The target is a DUF2384 domain-containing protein from a Gammaproteobacteria bacterium, and the binder is a nanobody, a single antibody domain that reaches its target mainly through three loops, CDR1, CDR2 and CDR3. Everything here is computed rather than measured, structures and outcomes alike: a change in binding means only that a structure prediction model rates a variant's interface higher or lower. Whether any of these proteins really binds is unknown. Residues are numbered sequentially along each chain, so the nanobody numbers don't follow an antibody scheme.

Target sequence: MVFEITDDTSDPRRLTQSVLQVIDLLDMYQAELARVLCLQCGDIGELVSAQRCLVTDTRAWEQAQLFVRFYRLLYDRMSSDGVAMRHWLRVENAALGGVPHLMIVDENRLADVVSYLERTE

Starting nanobody sequence: QVKLEESGGGLVQAGGSLRLSCAASERTLRDHLMAWFRQAPGAEREFVAVIGPRRGIAYYADSVKGRFTISRDNAKVTVYLQMNNLKREDTAVYFCAVARPGLISSTEEGYAYWGQGTQVTVSS

Computed backbone of the complex, before any changes:
Amino acid sequence: MVFEITDDTSDPRRLTQSVLQVIDLLDMYQAELARVLCLQCGDIGELVSAQRCLVTDTRAWEQAQLFVRFYRLLYDRMSSDGVAMRHWLRVENAALGGVPHLMIVDENRLADVVSYLERTE
Amino acid sequence: QVKLEESGGGLVQAGGSLRLSCAASERTLRDHLMAWFRQAPGAEREFVAVIGPRRGIAYYADSVKGRFTISRDNAKVTVYLQMNNLKREDTAVYFCAVARPGLISSTEEGYAYWGQGTQVTVSS
Repeated sequence: MVFEITDDTSDPRRLTQSVLQVIDLLDMYQAELARVLCLQCGDIGELVSAQRCLVTDTRAWEQAQLFVRFYRLLYDRMSSDGVAMRHWLRVENAALGGVPHLMIVDENRLADVVSYLERTE
Repeated sequence: QVKLEESGGGLVQAGGSLRLSCAASERTLRDHLMAWFRQAPGAEREFVAVIGPRRGIAYYADSVKGRFTISRDNAKVTVYLQMNNLKREDTAVYFCAVARPGLISSTEEGYAYWGQGTQVTVSS
């Protein structure tokens, strides 16, 4: 089955919508998304209200693309099981060396989590 | 058997408002993205709006942004579409849809369940 988190991840509107929907599906807070994207909480409010979109060639843009990739990898690994995905995110993972949620939100290690998912099945 | 039942359609003058509702028969659907699509006579079905299950984050087609508001009530497993400042080009059959689990999509292929549709007609 071919999945598409967004129709075009190079499209600022689509990427902005995708990261906002990913946090909804993973039961994450807007404040946590701000930390993942290296943005302020006020910036996320503007994205949610559609006052503006993510800007290409920024740190936030790169993190957003990586965050969507993270969701796709997890989605495929858990066979679209939302309960399993939300659980995996919040449970200590010995192979990773931490709780994925904390690594992504608090430790700025989204890239490490993505690399782990890419290397394993 | 999953059923989606739309209501609230009708005839309205340009500039007027309508509120559509769609109730889902299965409680498990409250964890899915819910959306509205529409189809004008002779046209392909087009995306209107979608709303997420936990935070209520919505995304809108450009043609309706600022005029339409999607919302949901998970206790009732119901999605709503508030349509304001209606225009003639909004005339269509409006369909409620529920996405496949975990999928984010603005195209028909991402949606597993569909209602039968409710007619909205905007007159001059």

In the starting model, the nanobody sits across helices and loops of the target, and CDR2 and CDR3 do most of the work. In CDR2, the backbones of Arg54, Arg55, Gly56 and Ile57 all hydrogen-bond to the target's Asp24. The Arg55 side chain adds a salt bridge with the target's Asp27 and hydrogen bonds to the backbone of Asp27 and Met28. Ile57 lies against the target's Leu20 and Ile23, and Tyr59 against its Gln17. Arg54 has a less comfortable neighbor, the target's Arg86, which carries the same charge. In CDR3, Ile104 sits among the target's Ile5, Gln21, Val22 and Leu25, Leu103 meets Phe3, and the backbones of Pro101 and Gly102 bond to Tyr75 and Tyr71. Leu33 of CDR1 and Pro53 of CDR2 both rest on the target's Leu25, and Asp62, in the framework, pairs with the target's Arg13. This design is the first baseline.

Variant G52N shows a large loss in predicted affinity. Gly52 is in CDR2 and has only marginal contact with the target's Gln21 and Asp24. With asparagine there, the model no longer settles on a confident way for the two proteins to dock, so there are no new contacts to compare. A likely reason is size: glycine has no side chain, and asparagine puts one where the loop runs close to the target. The baseline is unchanged.

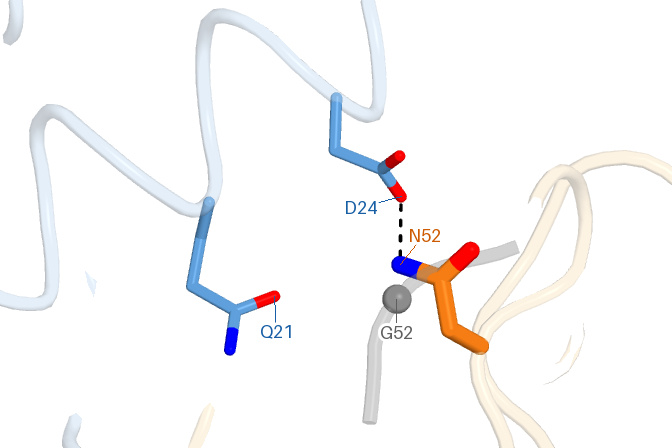
G52N in close-up, with the old side chain in gray, the new one in orange and the target's Gln21 and Asp24 in blue. The close-ups each come from a single predicted structure, whose polar contacts are dashed; the text goes by what most predictions agree on, which may be fewer bonds.

The effect of V50A on binding is predicted to be strongly negative. Val50, also in CDR2, only grazes the target's Gln17, and the alanine variant has no reliable docked arrangement. So small a contact doesn't account for so large a drop. Alanine is smaller and less greasy than valine, so the lost hydrophobic bulk may matter more to the loop itself than to the target. The starting design remains the baseline.

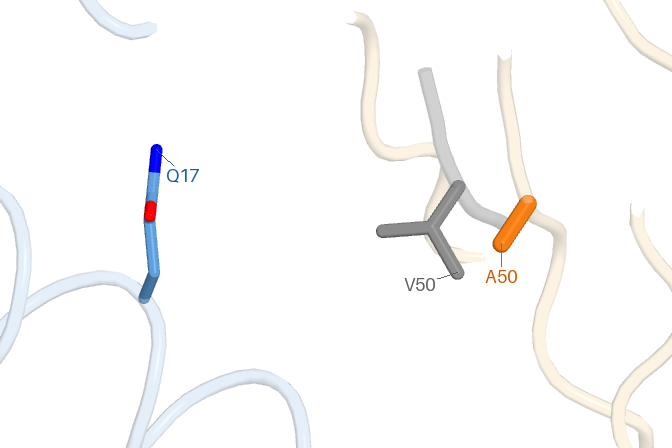
Close-up of V50A beside the target's Gln17.

Versus the running best, R55N is predicted to bind about equally well. Arg55 is the CDR2 residue with the salt bridge to the target's Asp27. Asparagine gives that up, along with the side chain's hydrogen bonds to the backbone of Asp27 and Met28 and the packing on Asp24 and Tyr29, and keeps only its own backbone's bond to Asp24. Elsewhere, the binder's Ile104 gains a backbone-to-backbone hydrogen bond with the target's Ile5 and a contact with Thr6, though it no longer packs on Ile5. These gains may offset part of the loss. With no improvement, the arginine stays.

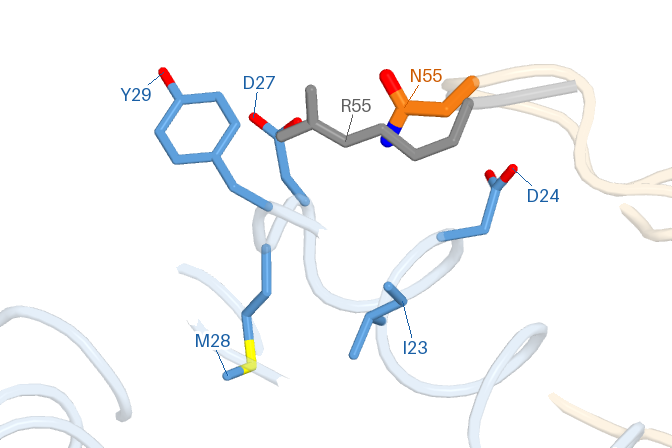
Close-up of R55N, with the target's Ile23, Asp24, Asp27, Met28 and Tyr29.

According to the structural model, R55D sharply decreases binding to the target. The same arginine now becomes an acid, and no trustworthy pose comes back. Aspartate is close to asparagine in size but carries a negative charge, and this part of the target already presents Asp24 and Asp27. Repulsion between like charges is the probable cause. The baseline still has Arg55.

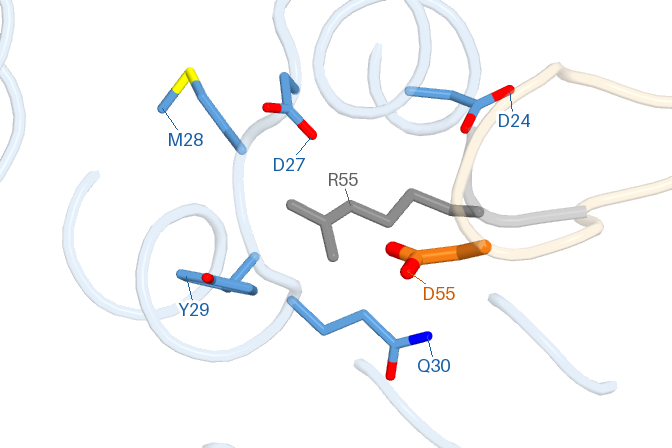
Close-up of R55D, with the target's Asp24, Asp27, Met28, Tyr29 and Gln30.

Y59E on this binder is predicted to hold the target far more loosely. Tyr59, near the end of CDR2, lays its ring against the target's Gln17. Glutamate has no ring, and the model finds no dependable placement for the variant. The target's basic Arg13 is close by, yet an acid at this position doesn't rescue the interface, which suggests that the tyrosine's broad aromatic surface is what counts. The baseline is kept.

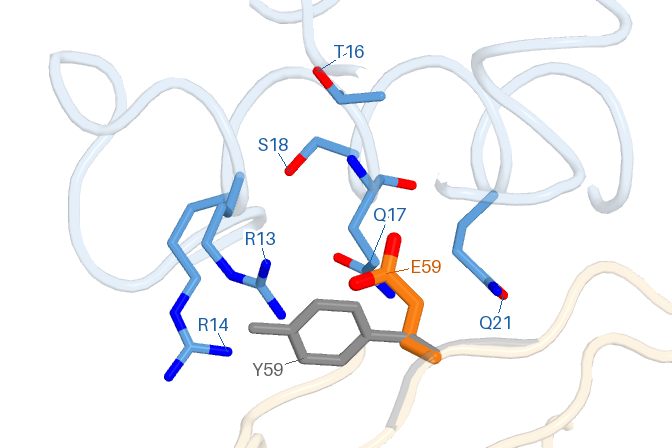
Close-up of Y59E laid onto the earlier design's pose, with the target's Arg13, Arg14, Thr16, Gln17, Ser18 and Gln21.

Variant G52H comes with a large predicted loss of affinity. This is the CDR2 glycine again, close to the target's Gln21 and Asp24 but hardly engaging them. Histidine is bulkier than asparagine, and here too the docking becomes uncertain. Both replacements put a side chain where there was none, so a shortage of room remains the simplest inference. Gly52 stays.

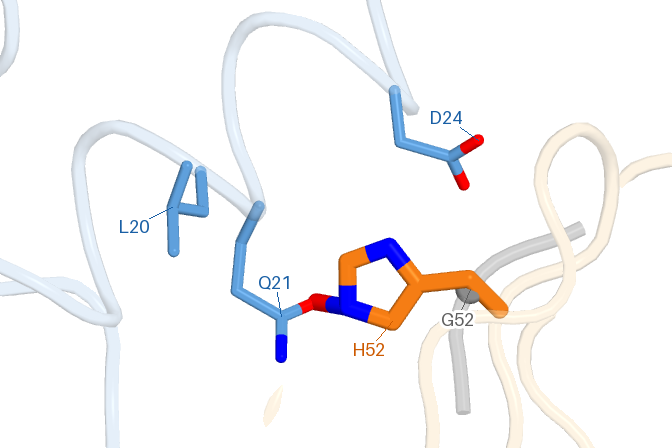
Close-up of G52H, with the target's Leu20, Gln21 and Asp24.

The effect of R100V on binding is predicted to be positive, by a clear margin. Arg100 is in CDR3 and has no steady contact with the target. Valine in its place packs on the target's Phe3, and nearby Leu103 now reaches Ile5, while Ile104 forms a backbone-to-backbone hydrogen bond with that same residue. There are costs: Leu33 no longer packs on Leu25, Arg54 no longer packs on Asp24, and Ile57 lacks a backbone hydrogen bond to Gln21. The gain plausibly comes from swapping an idle charge for a small greasy side chain beside a greasy patch. R100V is carried forward into the new baseline.

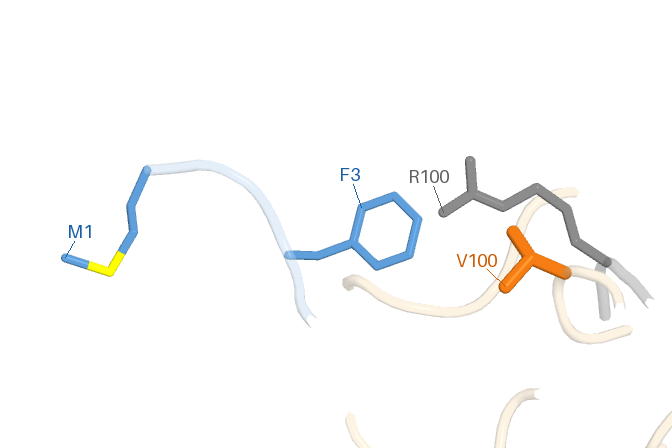
Close-up of R100V, with the target's Met1 and Phe3.

Versus the running best, R55N is predicted to bind worse. The mutation is the one seen earlier, now made alongside Val100. Again the asparagine keeps its backbone hydrogen bond to the target's Asp24 and loses the salt bridge with Asp27, the side chain's bonds to the backbone of Asp27 and Met28, and the packing around them. This time the only gain elsewhere is Arg54 packing on Asp24. With less to compensate, losing the arginine's charge and reach probably shows more clearly. Arg55 is retained.

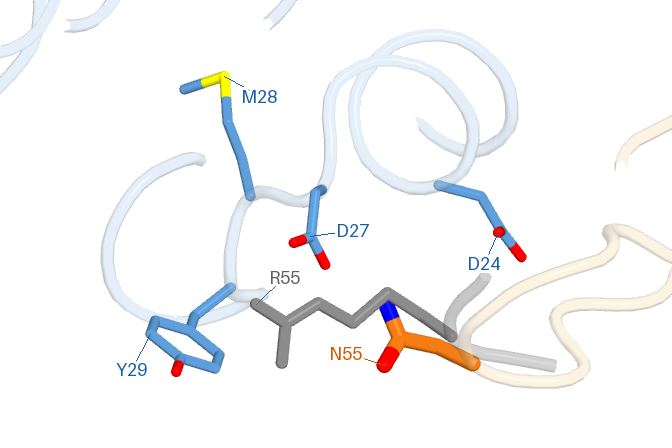
Close-up of R55N in the Val100 background, with the target's Asp24, Asp27, Met28 and Tyr29.

According to the structural model, A58L greatly decreases binding to the target. Ala58 lies in CDR2 between Ile57 and Tyr59, and its only touch on the target is a faint one at Val48. Leucine leaves the model without a confident pose. The contacts don't explain the size of the drop; the extra bulk may disturb the loop, but that is a guess. The baseline keeps Ala58.

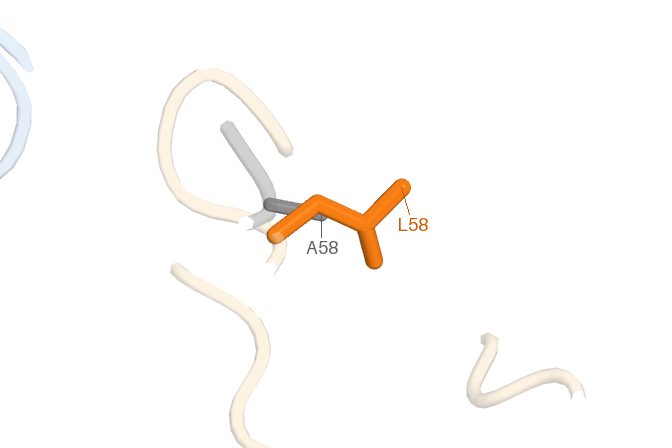
Close-up of A58L, where no target residue is close enough to be drawn.

With R55L, this binder is predicted to grip the target much more loosely. Leucine can neither pair with the target's Asp27 nor hydrogen-bond through its side chain, and the docked arrangement is no longer reliable. Asparagine, also uncharged, does much less harm here, so the trouble may be placing a purely greasy side chain against a polar, acidic surface. Arg55 stays once more.

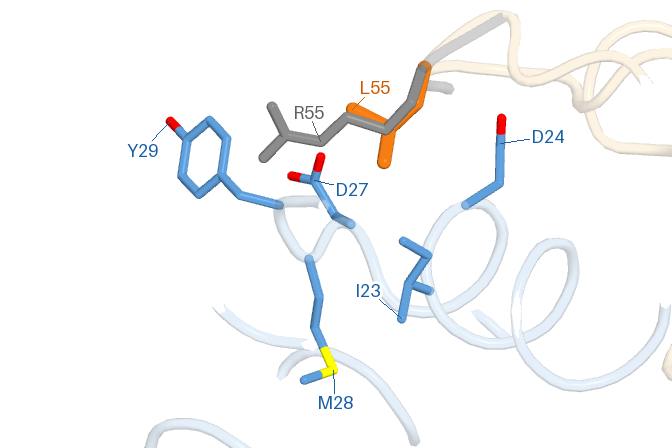
Close-up of R55L laid onto the earlier design's pose, with the target's Ile23, Asp24, Asp27, Met28 and Tyr29.

Variant V50T brings a large loss in predicted affinity. Val50 makes only slight contact with the target's Gln17 and Gln21. Threonine is nearly the same size as valine but trades a methyl group for a hydroxyl, and the model can't place the variant with confidence. Like alanine, it is less greasy than valine, so this spot seems to want hydrophobic character, though the contacts themselves don't show why. Val50 is kept.

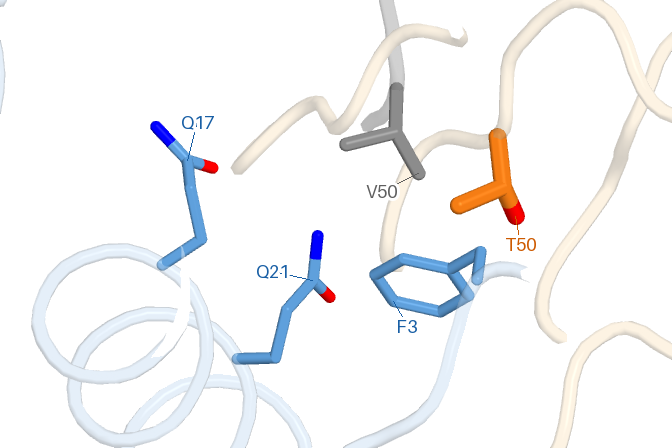
Close-up of V50T, with the target's Phe3, Gln17 and Gln21.

The effect of L33F on binding is predicted to be strongly negative. Leu33, in CDR1, sits lightly against the target's Gln21 and Leu25 in the current baseline. Phenylalanine is just as greasy but larger and flat, and no convincing pose results. Since hydrophobicity is preserved, the likelier problem is fit. The baseline doesn't change.

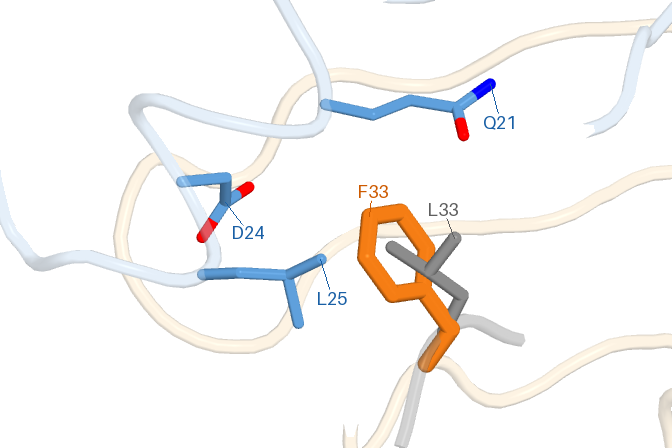
Close-up of L33F, with the target's Gln21, Asp24 and Leu25.

Versus the running best, S106N is predicted to bind far better. Ser106, in CDR3, has a backbone hydrogen bond to the target's Asp7 and another hydrogen bond to Gln17. Asparagine keeps the Gln17 bond, gives up the one to Asp7 and adds packing on Ile5. Around it, Tyr59 gains a hydrogen bond to the target's Arg13, Ile57 recovers its backbone bond to Gln21, and Ile104 packs on Ile5. Leu103 leaves Ile5, Ile104 leaves Tyr71, and Ser105 loses a bond to Asp7. The longer polar side chain may help by touching Ile5 while still bonding to Gln17. The baseline now carries R100V/S106N.

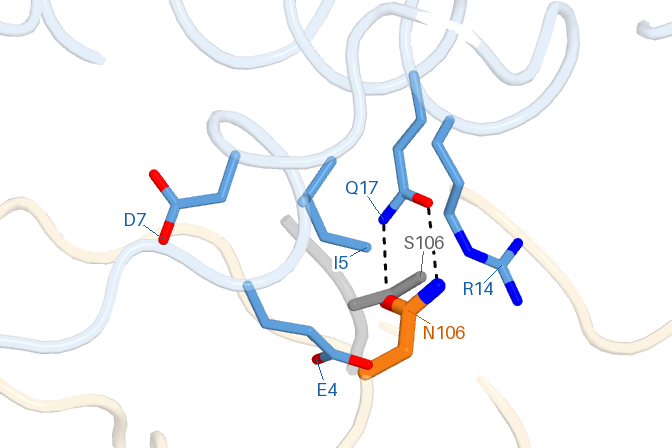
Close-up of S106N, with the target's Glu4, Ile5, Asp7, Arg14 and Gln17.

According to the structural model, R54N increases binding to the target by a clear step. Arg54 of CDR2 packs on the target's Asp27 but sits near Arg86, like charge against like. Asparagine keeps the backbone hydrogen bond to Asp24 and the packing on Asp27, and its side chain adds a hydrogen bond to Asp24's backbone. The binder's Asp31, in CDR1, now forms a salt bridge with Arg86, and Arg55 also packs on Met28, while Ile57 again loses its bond to Gln21. Removing the charge clash with Arg86 is a reasonable explanation. The baseline becomes R100V/S106N/R54N.

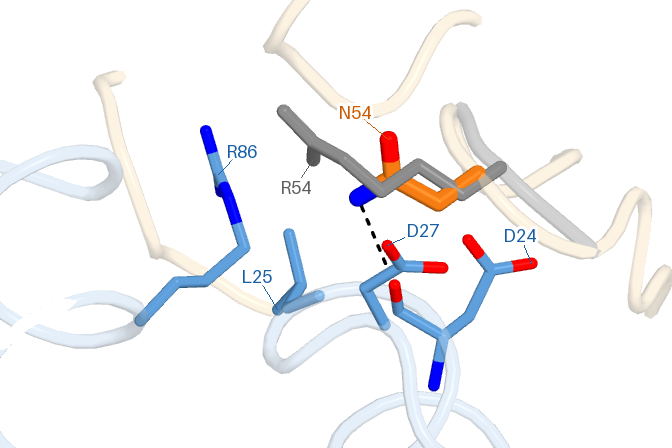
Close-up of R54N, with the target's Asp24, Leu25, Asp27 and Arg86.

N54G on this binder is predicted to hold the target far more loosely. Glycine at position 54 has no side chain to hydrogen-bond to Asp24's backbone or pack on Asp27, and the model's confidence in the docking is gone. Like asparagine, glycine is free of the clash with Arg86, so avoiding that charge is evidently not enough; the position seems to need a side chain that does something. Asn54 stays.

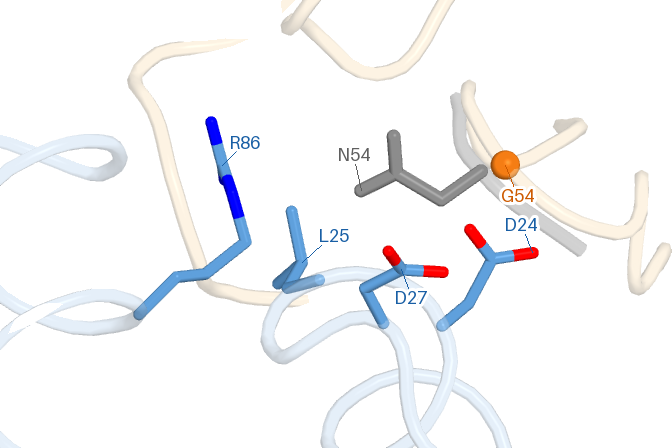
Close-up of N54G laid onto the earlier design's pose, with the target's Asp24, Leu25, Asp27 and Arg86.

Variant Y59T suffers a large loss in predicted affinity. Tyr59 now both packs on the target's Gln17 and hydrogen-bonds to Arg13. Threonine still touches Gln17 but loses the Arg13 bond, and neighboring Ile57 drops its contact with Leu20. Asn54 gains a hydrogen bond to the backbone of Leu25, and Ile104 a contact with Ser18, without making up the difference. As with glutamate, the missing aromatic ring is the likely reason. The tyrosine is kept.

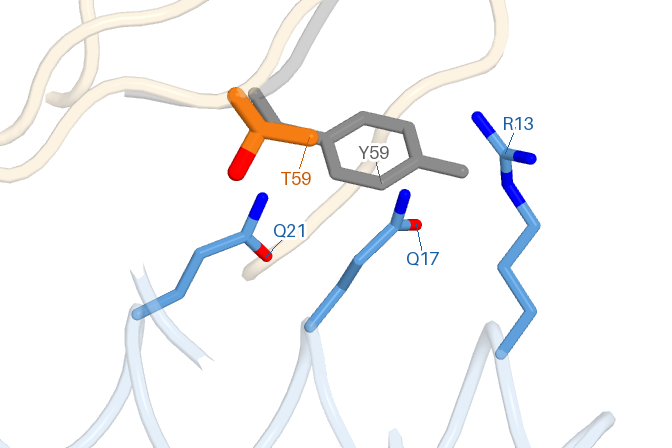
Close-up of Y59T, with the target's Arg13, Gln17 and Gln21.

The effect of G56R on binding is predicted to be strongly negative. Gly56 contributes a backbone hydrogen bond to the target's Asp24 from the middle of CDR2. Arginine might be expected to suit the acidic Asp24 and Asp27, yet the model can't dock this variant confidently. The long side chain probably doesn't fit where glycine lets the loop come close. The baseline retains Gly56.

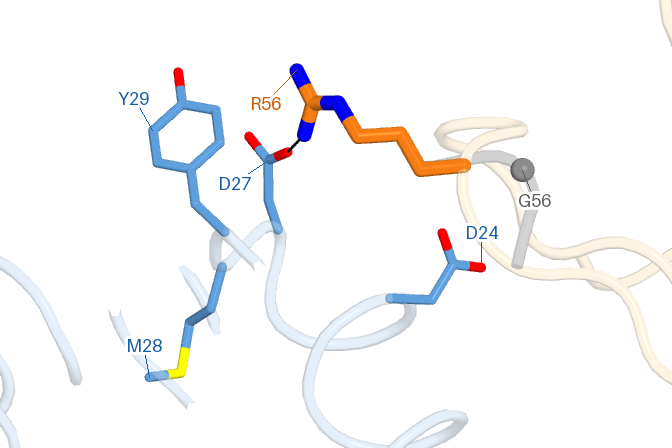
Close-up of G56R, with the target's Asp24, Asp27, Met28 and Tyr29.

Versus the running best, Y59F is predicted to bind about equally well. Phenylalanine is tyrosine without the hydroxyl, so the hydrogen bond to the target's Arg13 goes, but the ring still packs on Gln17 and now also on Leu20 and Gln21. Leu103 regains Ile5 and Ser105 its bond to Asp7, while Leu33 loses Leu25 and Ile104 loses Ile5. The wider ring contact may well cover the missing bond. Parity is no reason to switch, so Tyr59 remains.

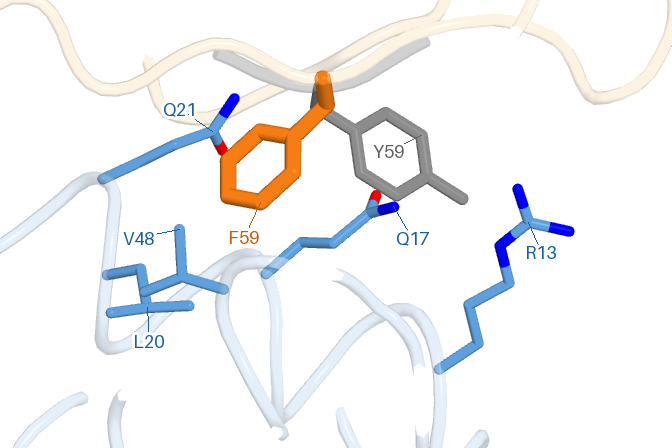
Close-up of Y59F, with the target's Arg13, Gln17, Leu20, Gln21 and Val48.

The best design overall is therefore the starting nanobody with R100V/S106N/R54N, predicted to bind far better than the original.

Final nanobody sequence: QVKLEESGGGLVQAGGSLRLSCAASERTLRDHLMAWFRQAPGAEREFVAVIGPNRGIAYYADSVKGRFTISRDNAKVTVYLQMNNLKREDTAVYFCAVAVPGLISNTEEGYAYWGQGTQVTVSS

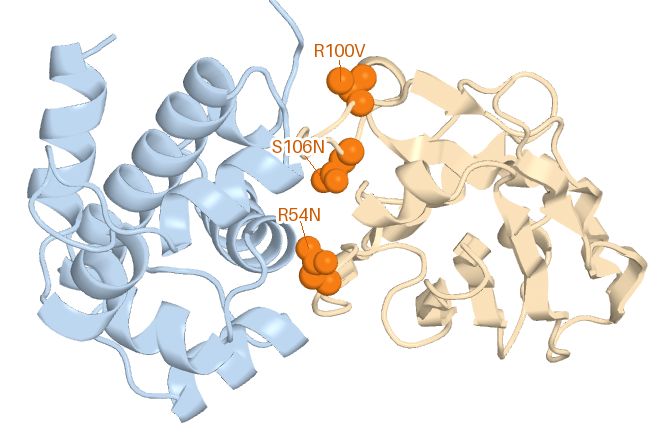
The whole final complex, with the target in pale blue, the binder in pale orange and the side chains that differ from the start as orange spheres.

What this target wants, as far as the predictions go, is a CDR2 that lies close to Asp24 and Asp27. At position 55 they favor arginine, with its positive charge and hydrogen bonds. Asparagine is tolerated in one background and costs binding in another, while an acid or a plain greasy side chain does badly. Position 54 favors a short polar side chain, asparagine over arginine, near the target's Arg86; having no side chain at all is much worse. Position 59 calls for an aromatic ring against Gln17, and the hydroxyl looks optional.

Glycines 52 and 56 are best left alone, since every side chain tried there is predicted to be badly disruptive. Val50, Ala58 and Leu33 also look intolerant of the changes tried, although they touch the target only lightly, so their roles may lie partly in shaping the loops. In CDR3, the predictions favor a small hydrophobic residue at 100, facing Phe3, and asparagine at 106, which can bond to Gln17 and rest on Ile5. Each rests on a single substitution. Ile57, Leu103 and Ile104 supply much of the greasy contact, and Asp62 pairs with Arg13, but none of these was varied, so their importance is inferred from the contacts alone.